# Mutating a minibinder against a STAS domain protein

The target is a STAS domain-containing protein from Methylocystaceae.

Target sequence: MITVRLPEILDIRAASPLAAELLHARGNPLTIDASDVAKVGTQCIQVLLSAHATWTADGLPLNVAHPSETLLDALETLGIPFTKISEQESAK

Starting binder sequence: SKMSKLEIWEEAAKAVKSAKSKEEAIERAKKLAKEYGYNVAVVEDGEILWIYVYKDEDKEVAEALKKYDEKKKNVKIIDIPNN

Structure prediction before any mutation:
Amino acid sequence: MITVRLPEILDIRAASPLAAELLHARGNPLTIDASDVAKVGTQCIQVLLSAHATWTADGLPLNVAHPSETLLDALETLGIPFTKISEQESAK
Amino acid sequence: SKMSKLEIWEEAAKAVKSAKSKEEAIERAKKLAKEYGYNVAVVEDGEILWIYVYKDEDKEVAEALKKYDEKKKNVKIIDIPNN
């Protein structure tokens, strides 16, 4: 089990470092701790979408834990269900 | 088929970021789309180039991301379907 903690600011500058960190964890069950997220851009949302699709194709779980209100609001605004970035819905 | 969506995204992002012009970025995006069977959209936000990489099954989500970005001032999107 690997846990990756998301930074407070998930903007365009964070997208490539996040993708690299997630790729480093590939091959393992993954928990993403999203409790600190206070800003999120479409670039980082695409990275999270791509990561979930990657873990799904690998047959391994990726779960987003403790999603902040900011992250949930961004997904709702975009019309993207939480299950597109996480295997199971997180308990708050 | 042997590259994950996340790896393809990272390769495409690097290719577009390293391009010396918008035309070169588009050409690199076309090659990646054809090689991996993905649709690509190049997003121009001022001087920053960004990409969306998606398969047809993910088109609705990709359109939502693009639509959100199009609300921003000075954003232009160039779609490159994989045919």

Every structure and effect described here comes from a computational prediction, not a measurement.

1. Does Leu65Tyr make the binder bind the target better? No, it is predicted to bind worse. In the binder's third helix, Leu65 rests against the target's Thr42 and Leu78. Tyrosine keeps both and also reaches Gln46, Leu49 and Ile80, so touching more of the target is not enough. Its large, polar-tipped ring may simply fit less comfortably. The starting design remains the parent sequence, the best so far and the one on which the next mutant is built.

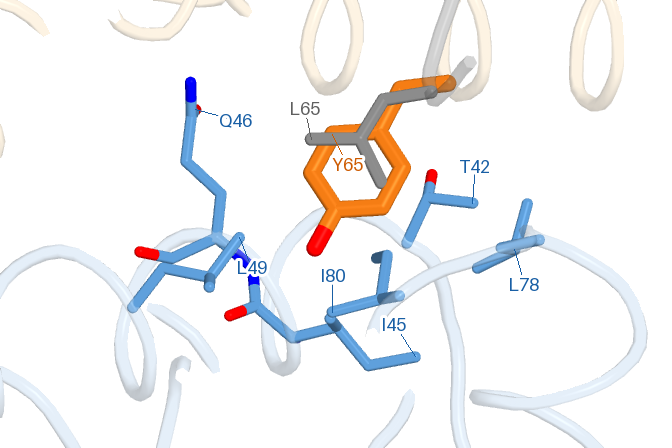
Leu65Tyr, with the old side chain in gray, the new one in orange, and target residues including Thr42, Gln46, Leu49, Leu78 and Ile80 in blue. Dashes in these pictures mark polar contacts in a single prediction; the discussion ignores those that don't recur across predictions.

2. Following Leu6His, how does the binder compare with the parent sequence? Its predicted binding is far worse. Leu6, in the binder's first helix, nestles among the target's Ala19, Leu22, Leu23, Ser50 and Ala51, and its backbone hydrogen-bonds to Thr54. Histidine touches only Thr54, which suggests that this largely nonpolar patch is a poor home for a polar ring.

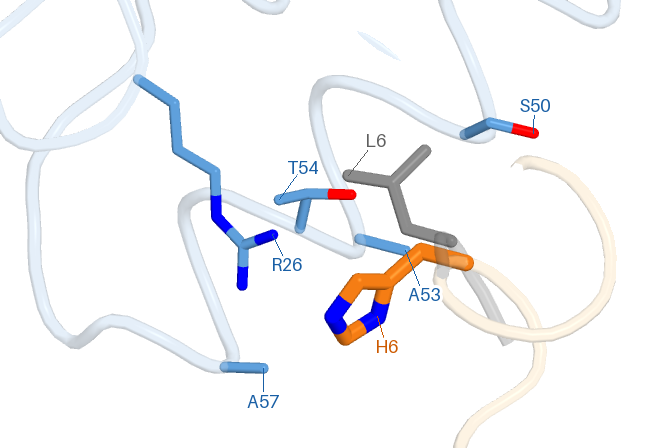
Leu6His, with the old binder laid onto the new pose, near target residues Arg26, Ser50, Ala53 and Thr54.

3. After Leu6Pro, how well does the binder bind? Much less well, according to the prediction. The mutant cannot be placed reliably on the target, so there are no new contacts to interpret. Proline lacks both leucine's reach and a backbone NH, and could plausibly cost the nonpolar packing along with the hydrogen bond to the target's Thr54.

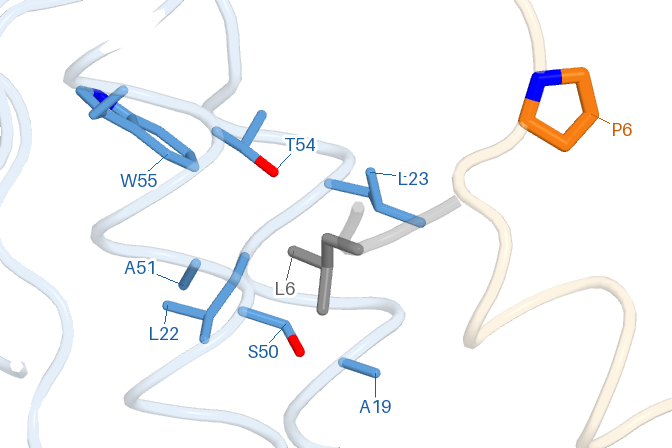
Leu6Pro, laid onto the earlier design's pose, with target residues including Ala19, Leu22, Leu23 and Thr54.

4. Does Val61Arg weaken or strengthen the binder's grip? It weakens the modelled grip. Val61, in the binder's third helix, makes a nonpolar contact with the target's Ile80. Arginine retains it and extends to Leu49 and Lys84, but this brings its positive charge close to that of the lysine. Repulsion probably outweighs the added packing.

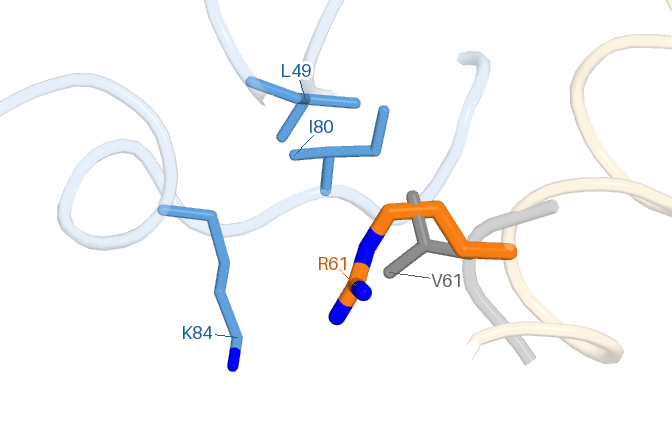
Val61Arg beside target residues Leu49, Ile80 and Lys84.

5. Would Asp69Tyr strengthen the hold on the target? No, it is expected to weaken it. Asp69, also in the binder's third helix, touches and hydrogen-bonds to the target's Thr42. Tyrosine does the same and adds a hydrogen bond to Gln43, but the binder's neighboring Tyr68 loses contact with the target's Thr77. Making room for the ring may cost more than the new bond returns.

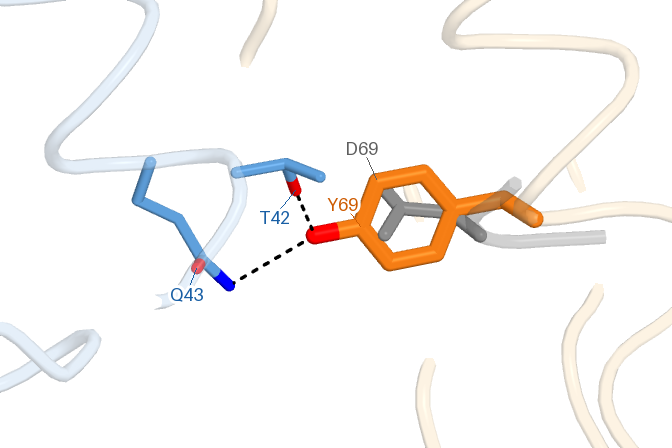
Asp69Tyr with target residues Thr42 and Gln43.

6. True or false: compared with the parent sequence, Leu6Gln changes binding very little? False; computed binding deteriorates sharply. No dependable arrangement of the complex emerges, so any explanation rests on chemistry alone. Glutamine is close to leucine in size, but it would bring a polar amide to the greasy side chains of the target's Leu22 and Leu23.

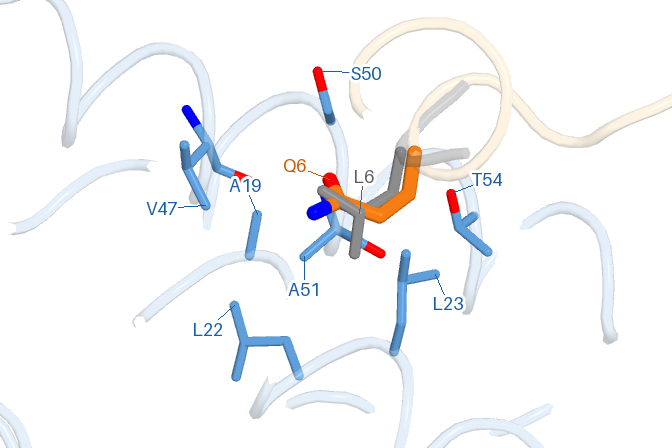
Leu6Gln with target residues including Ala19, Leu22, Leu23, Ser50 and Ala51.

7. Does Leu6Gly improve binding? No, predicted binding falls a long way, and again the binder's position on the target is uncertain. Glycine has no side chain to fill the space between the target helices that carry Leu23 and Ala51. Its flexibility may also loosen the start of the binder's first helix.

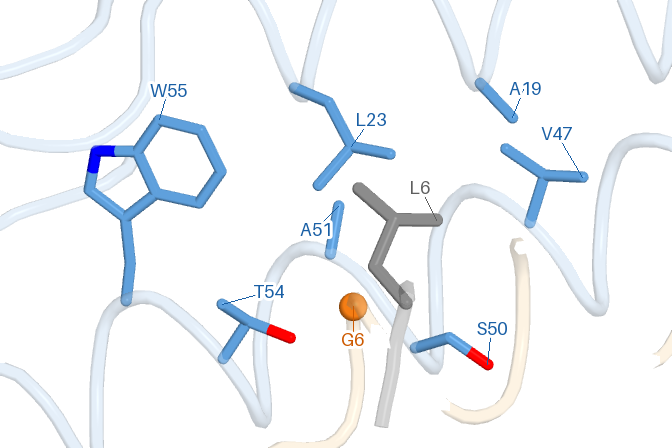
Leu6Gly, laid onto the earlier design's pose, with target residues including Ala19, Leu23, Ser50 and Ala51.

8. With Leu6Phe, how does the mutant measure up to the parent sequence? It is predicted to bind worse. Phenylalanine stays in the same patch of the target and newly reaches Val47 and Trp55, but gives up Ala19 and the backbone hydrogen bond to Thr54. The binder's Trp9 and Glu10 also lose touch with the target's Gln46 and Leu23, respectively. The ring seems suitably nonpolar, yet bulky enough to unsettle its neighbors.

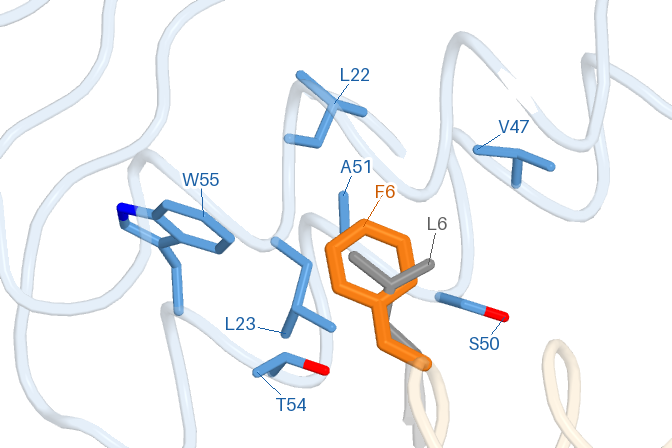
Leu6Phe among target residues including Leu22, Leu23, Val47, Thr54 and Trp55.

9. How well does the binder bind after Leu6Met? Probably less well than before, the prediction says. Methionine reproduces leucine's contacts, although the binder's Lys5 slips away from the target's Ser50, and its Trp9 from the target's Ser16. A flexible, unbranched chain may seat the helix less firmly than branched leucine does. The parent sequence is still the starting design.

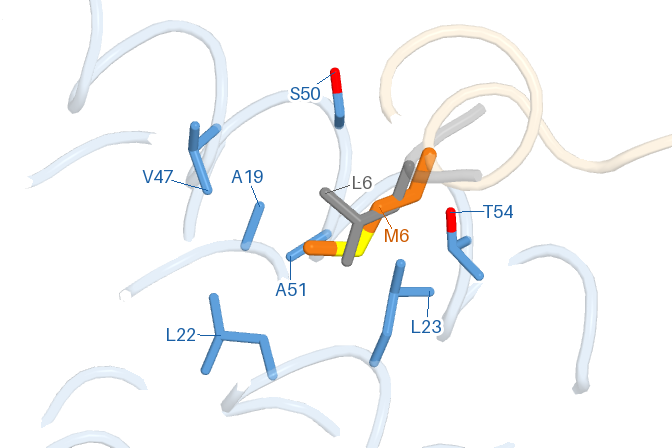
Leu6Met among target residues including Ala19, Leu22, Leu23, Ser50 and Ala51.

10. Does Ile48Met loosen or tighten the grip on the target? It tightens the predicted grip. On the binder's second strand, either side chain lies against the target's Ile12, and the visible gain is elsewhere: the binder's Tyr52 now packs against the target's Thr42 as well as hydrogen-bonding to it. Methionine's flexibility may let the strand settle more snugly. Ile48Met joins the parent sequence.

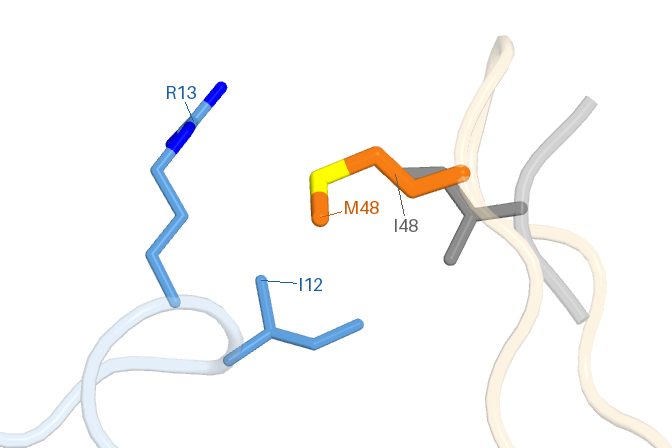
Ile48Met next to target residues Ile12 and Arg13.

11. Would Leu6Tyr give the new parent sequence a stronger hold? No, the modelled hold is much weaker. Tyrosine hydrogen-bonds to the backbone of the target's Ala19 and Leu23, but forfeits Leu22, Ala51 and the backbone bond to Thr54. Nearby contacts go too, including the hydrogen bond from the binder's Ser4 to the target's Arg26. Bulk and polarity together appear to be a particularly poor match here.

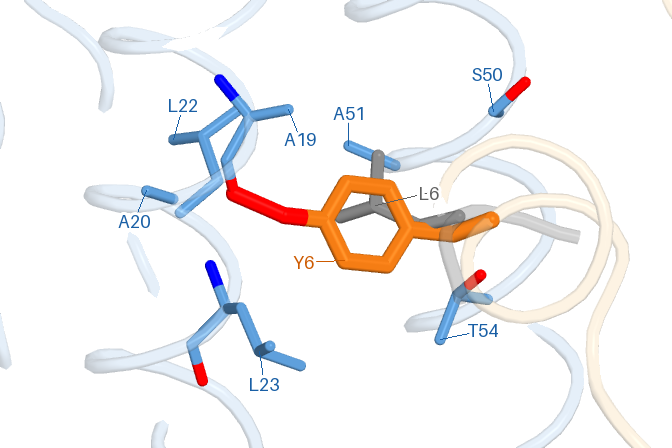
Leu6Tyr with target residues including Ala19, Leu23, Ser50 and Thr54.

12. True or false: Asp69Glu leaves binding nearly unchanged? False; binding is predicted to decline. Glutamate has the same charge as aspartate and keeps both the packing and the hydrogen bond with the target's Thr42. The contacts do not explain the loss, though a longer, more mobile side chain may be harder to hold in place.

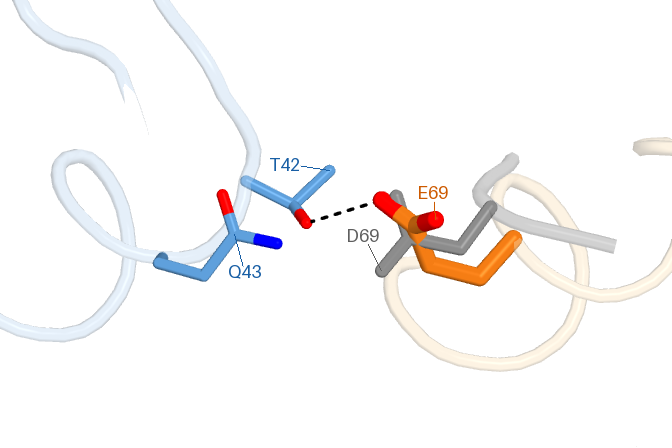
Asp69Glu beside target residues Thr42 and Gln43.

13. Does Lys5Phe help the binder bind? No, computed binding is far worse. Lys5, at the start of the binder's first helix, lies across the target's Ser50 and Ala53, whereas phenylalanine meets only Ser50. The binder's Tyr52 also stops packing against the target's Thr42. A salt bridge appears between the binder's Asp58 and the target's Lys84, but apparently cannot make up for these losses.

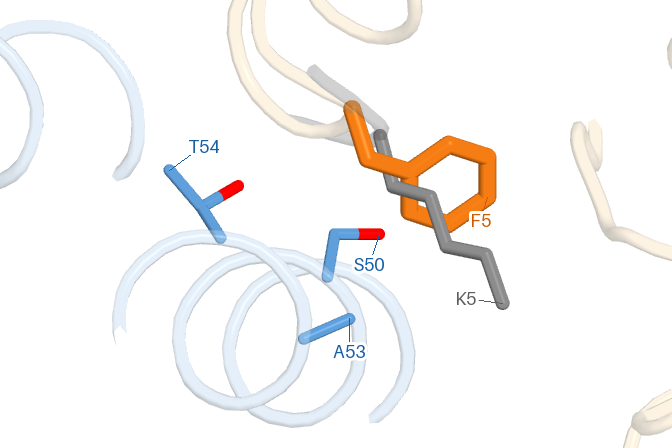
Lys5Phe with target residues Ser50, Ala53 and Thr54.

14. Following Lys5His, how does binding compare with that of the parent sequence? It is predicted to be better. Histidine stays against the target's Ser50 and Ala53 and adds a hydrogen bond to Ser50. Elsewhere, the binder's Asp58 pairs with the target's Lys84 and its Leu65 reaches the target's Ile45, while its Trp9 loses a hydrogen bond to the target's Gln46. Because the salt bridge also formed with phenylalanine, the likelier cause of the gain is a compact ring that can both pack and hydrogen-bond. Lys5His is carried forward with Ile48Met.

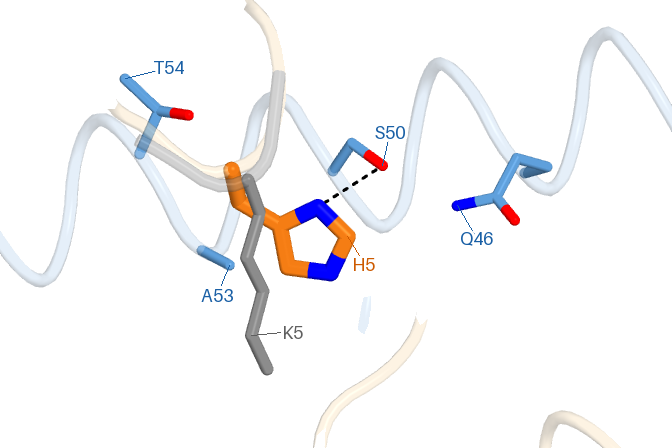
Lys5His with target residues Gln46, Ser50, Ala53 and Thr54.

15. After Tyr68Ile, how well does the binder hold on? About as well as before, in the prediction. In the binder's third helix, isoleucine preserves tyrosine's contacts with the target's Thr42 and Leu78 but drops Thr77, while the binder's Ala64 picks up Leu78. The aromatic ring seems dispensable, but with no gain from the swap, the parent sequence keeps Tyr68.

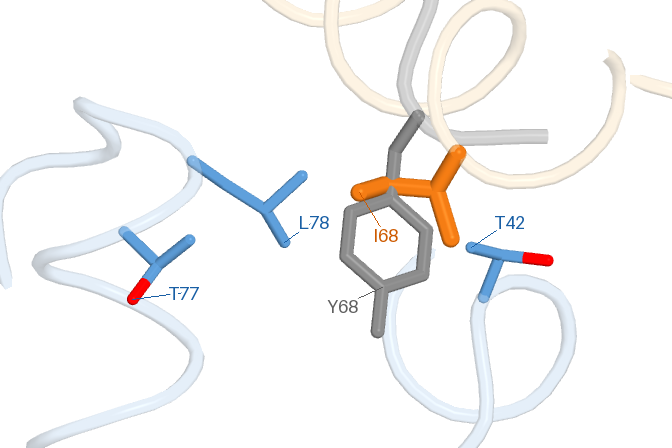
Tyr68Ile near target residues Thr42, Thr77 and Leu78.

16. Is the grip weaker or stronger with Tyr52Trp? It is expected to be far weaker. From the binder's second strand, Tyr52 presses against the target's Thr42 and Gln46 and hydrogen-bonds to Thr42. Tryptophan retains only Gln46, and the binder's Leu65 loses the target's Ile45. Tyrosine's shape and hydroxyl probably engage Thr42 in a way the broader indole cannot.

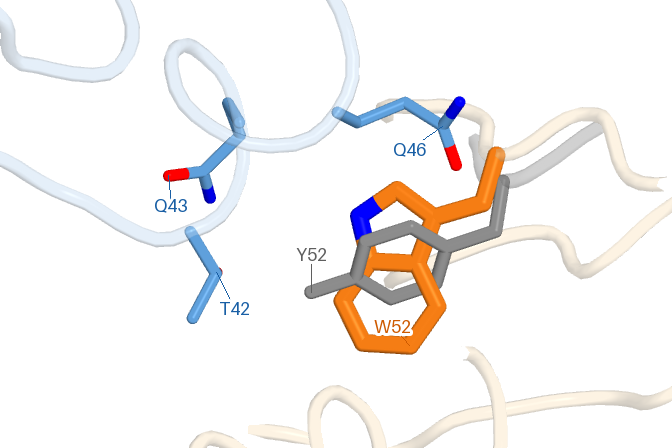
Tyr52Trp with target residues Thr42, Gln43 and Gln46.

17. Would Ala12Gln strengthen the binder's grip? Yes, predicted binding improves. Neither alanine nor glutamine at this position in the binder's first helix makes lasting contact with the target. The binder's Leu65 and Asp69 even stop packing against the target's Ile45 and Thr42, respectively, so the contacts do not account for the gain. An indirect effect on the binder's own structure is possible. Ala12Gln is kept.

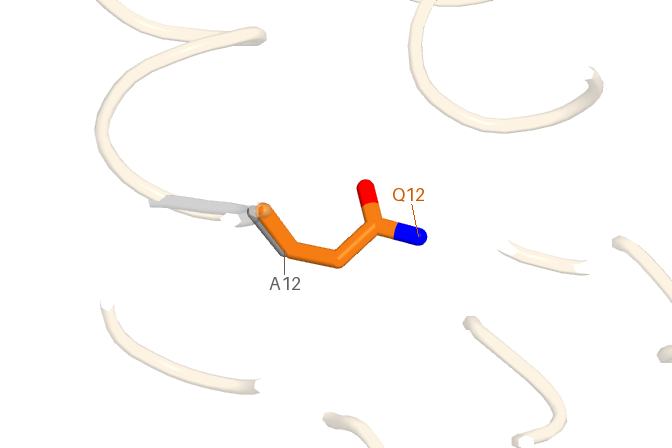
Ala12Gln, with no target residue close enough to be drawn.

The best design overall is Lys5His/Ala12Gln/Ile48Met. It is predicted to bind far better than the starting design, and its interface is modelled with confidence.

Final binder sequence: SKMSHLEIWEEQAKAVKSAKSKEEAIERAKKLAKEYGYNVAVVEDGEMLWIYVYKDEDKEVAEALKKYDEKKKNVKIIDIPNN

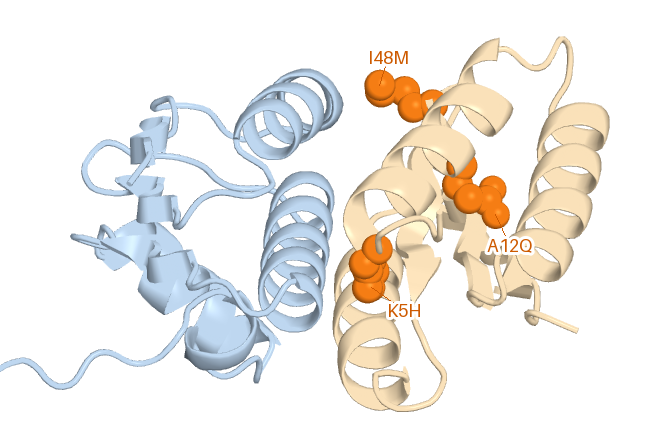
The whole final complex, with the target in pale blue, the binder in pale orange, and the side chains of Lys5His/Ala12Gln/Ile48Met as orange spheres.

So what does this target want from a binder? The predictions favor leucine at binder position 6, seated in the largely nonpolar patch around the target's Ala19, Leu23, Ser50 and Ala51, with a backbone hydrogen bond to Thr54. Methionine and phenylalanine fall short, and histidine, glutamine, tyrosine, proline and glycine fall much further. Next door, position 5 does best with histidine, which offers the target's Ser50 a hydrogen bond as well as packing.

On the binder's second strand, the predictions favor a flexible, nonpolar methionine at 48 against the target's Ile12, and tyrosine at 52 against its Thr42 and Gln46. In the third helix they favor modest nonpolar side chains at 61 and 65 and a short aspartate at 69, while 68 accepts tyrosine or isoleucine. Away from the interface, glutamine is preferred to alanine at 12. The binder's Glu7 salt bridge to the target's Arg26, its Val53 backbone bond to the target's Gln46, and the packing of its Trp9 and Trp50 also belong to the modelled interface, although no mutant tests them.

The changes to avoid, on this evidence, are a positive charge beside the target's Lys84, phenylalanine at binder position 5, tryptophan at 52, tyrosine at 65 or 69, and glutamate at 69. Several of these touch more of the target and still lower predicted binding, so a side chain's fit and chemistry appear to matter more than its reach.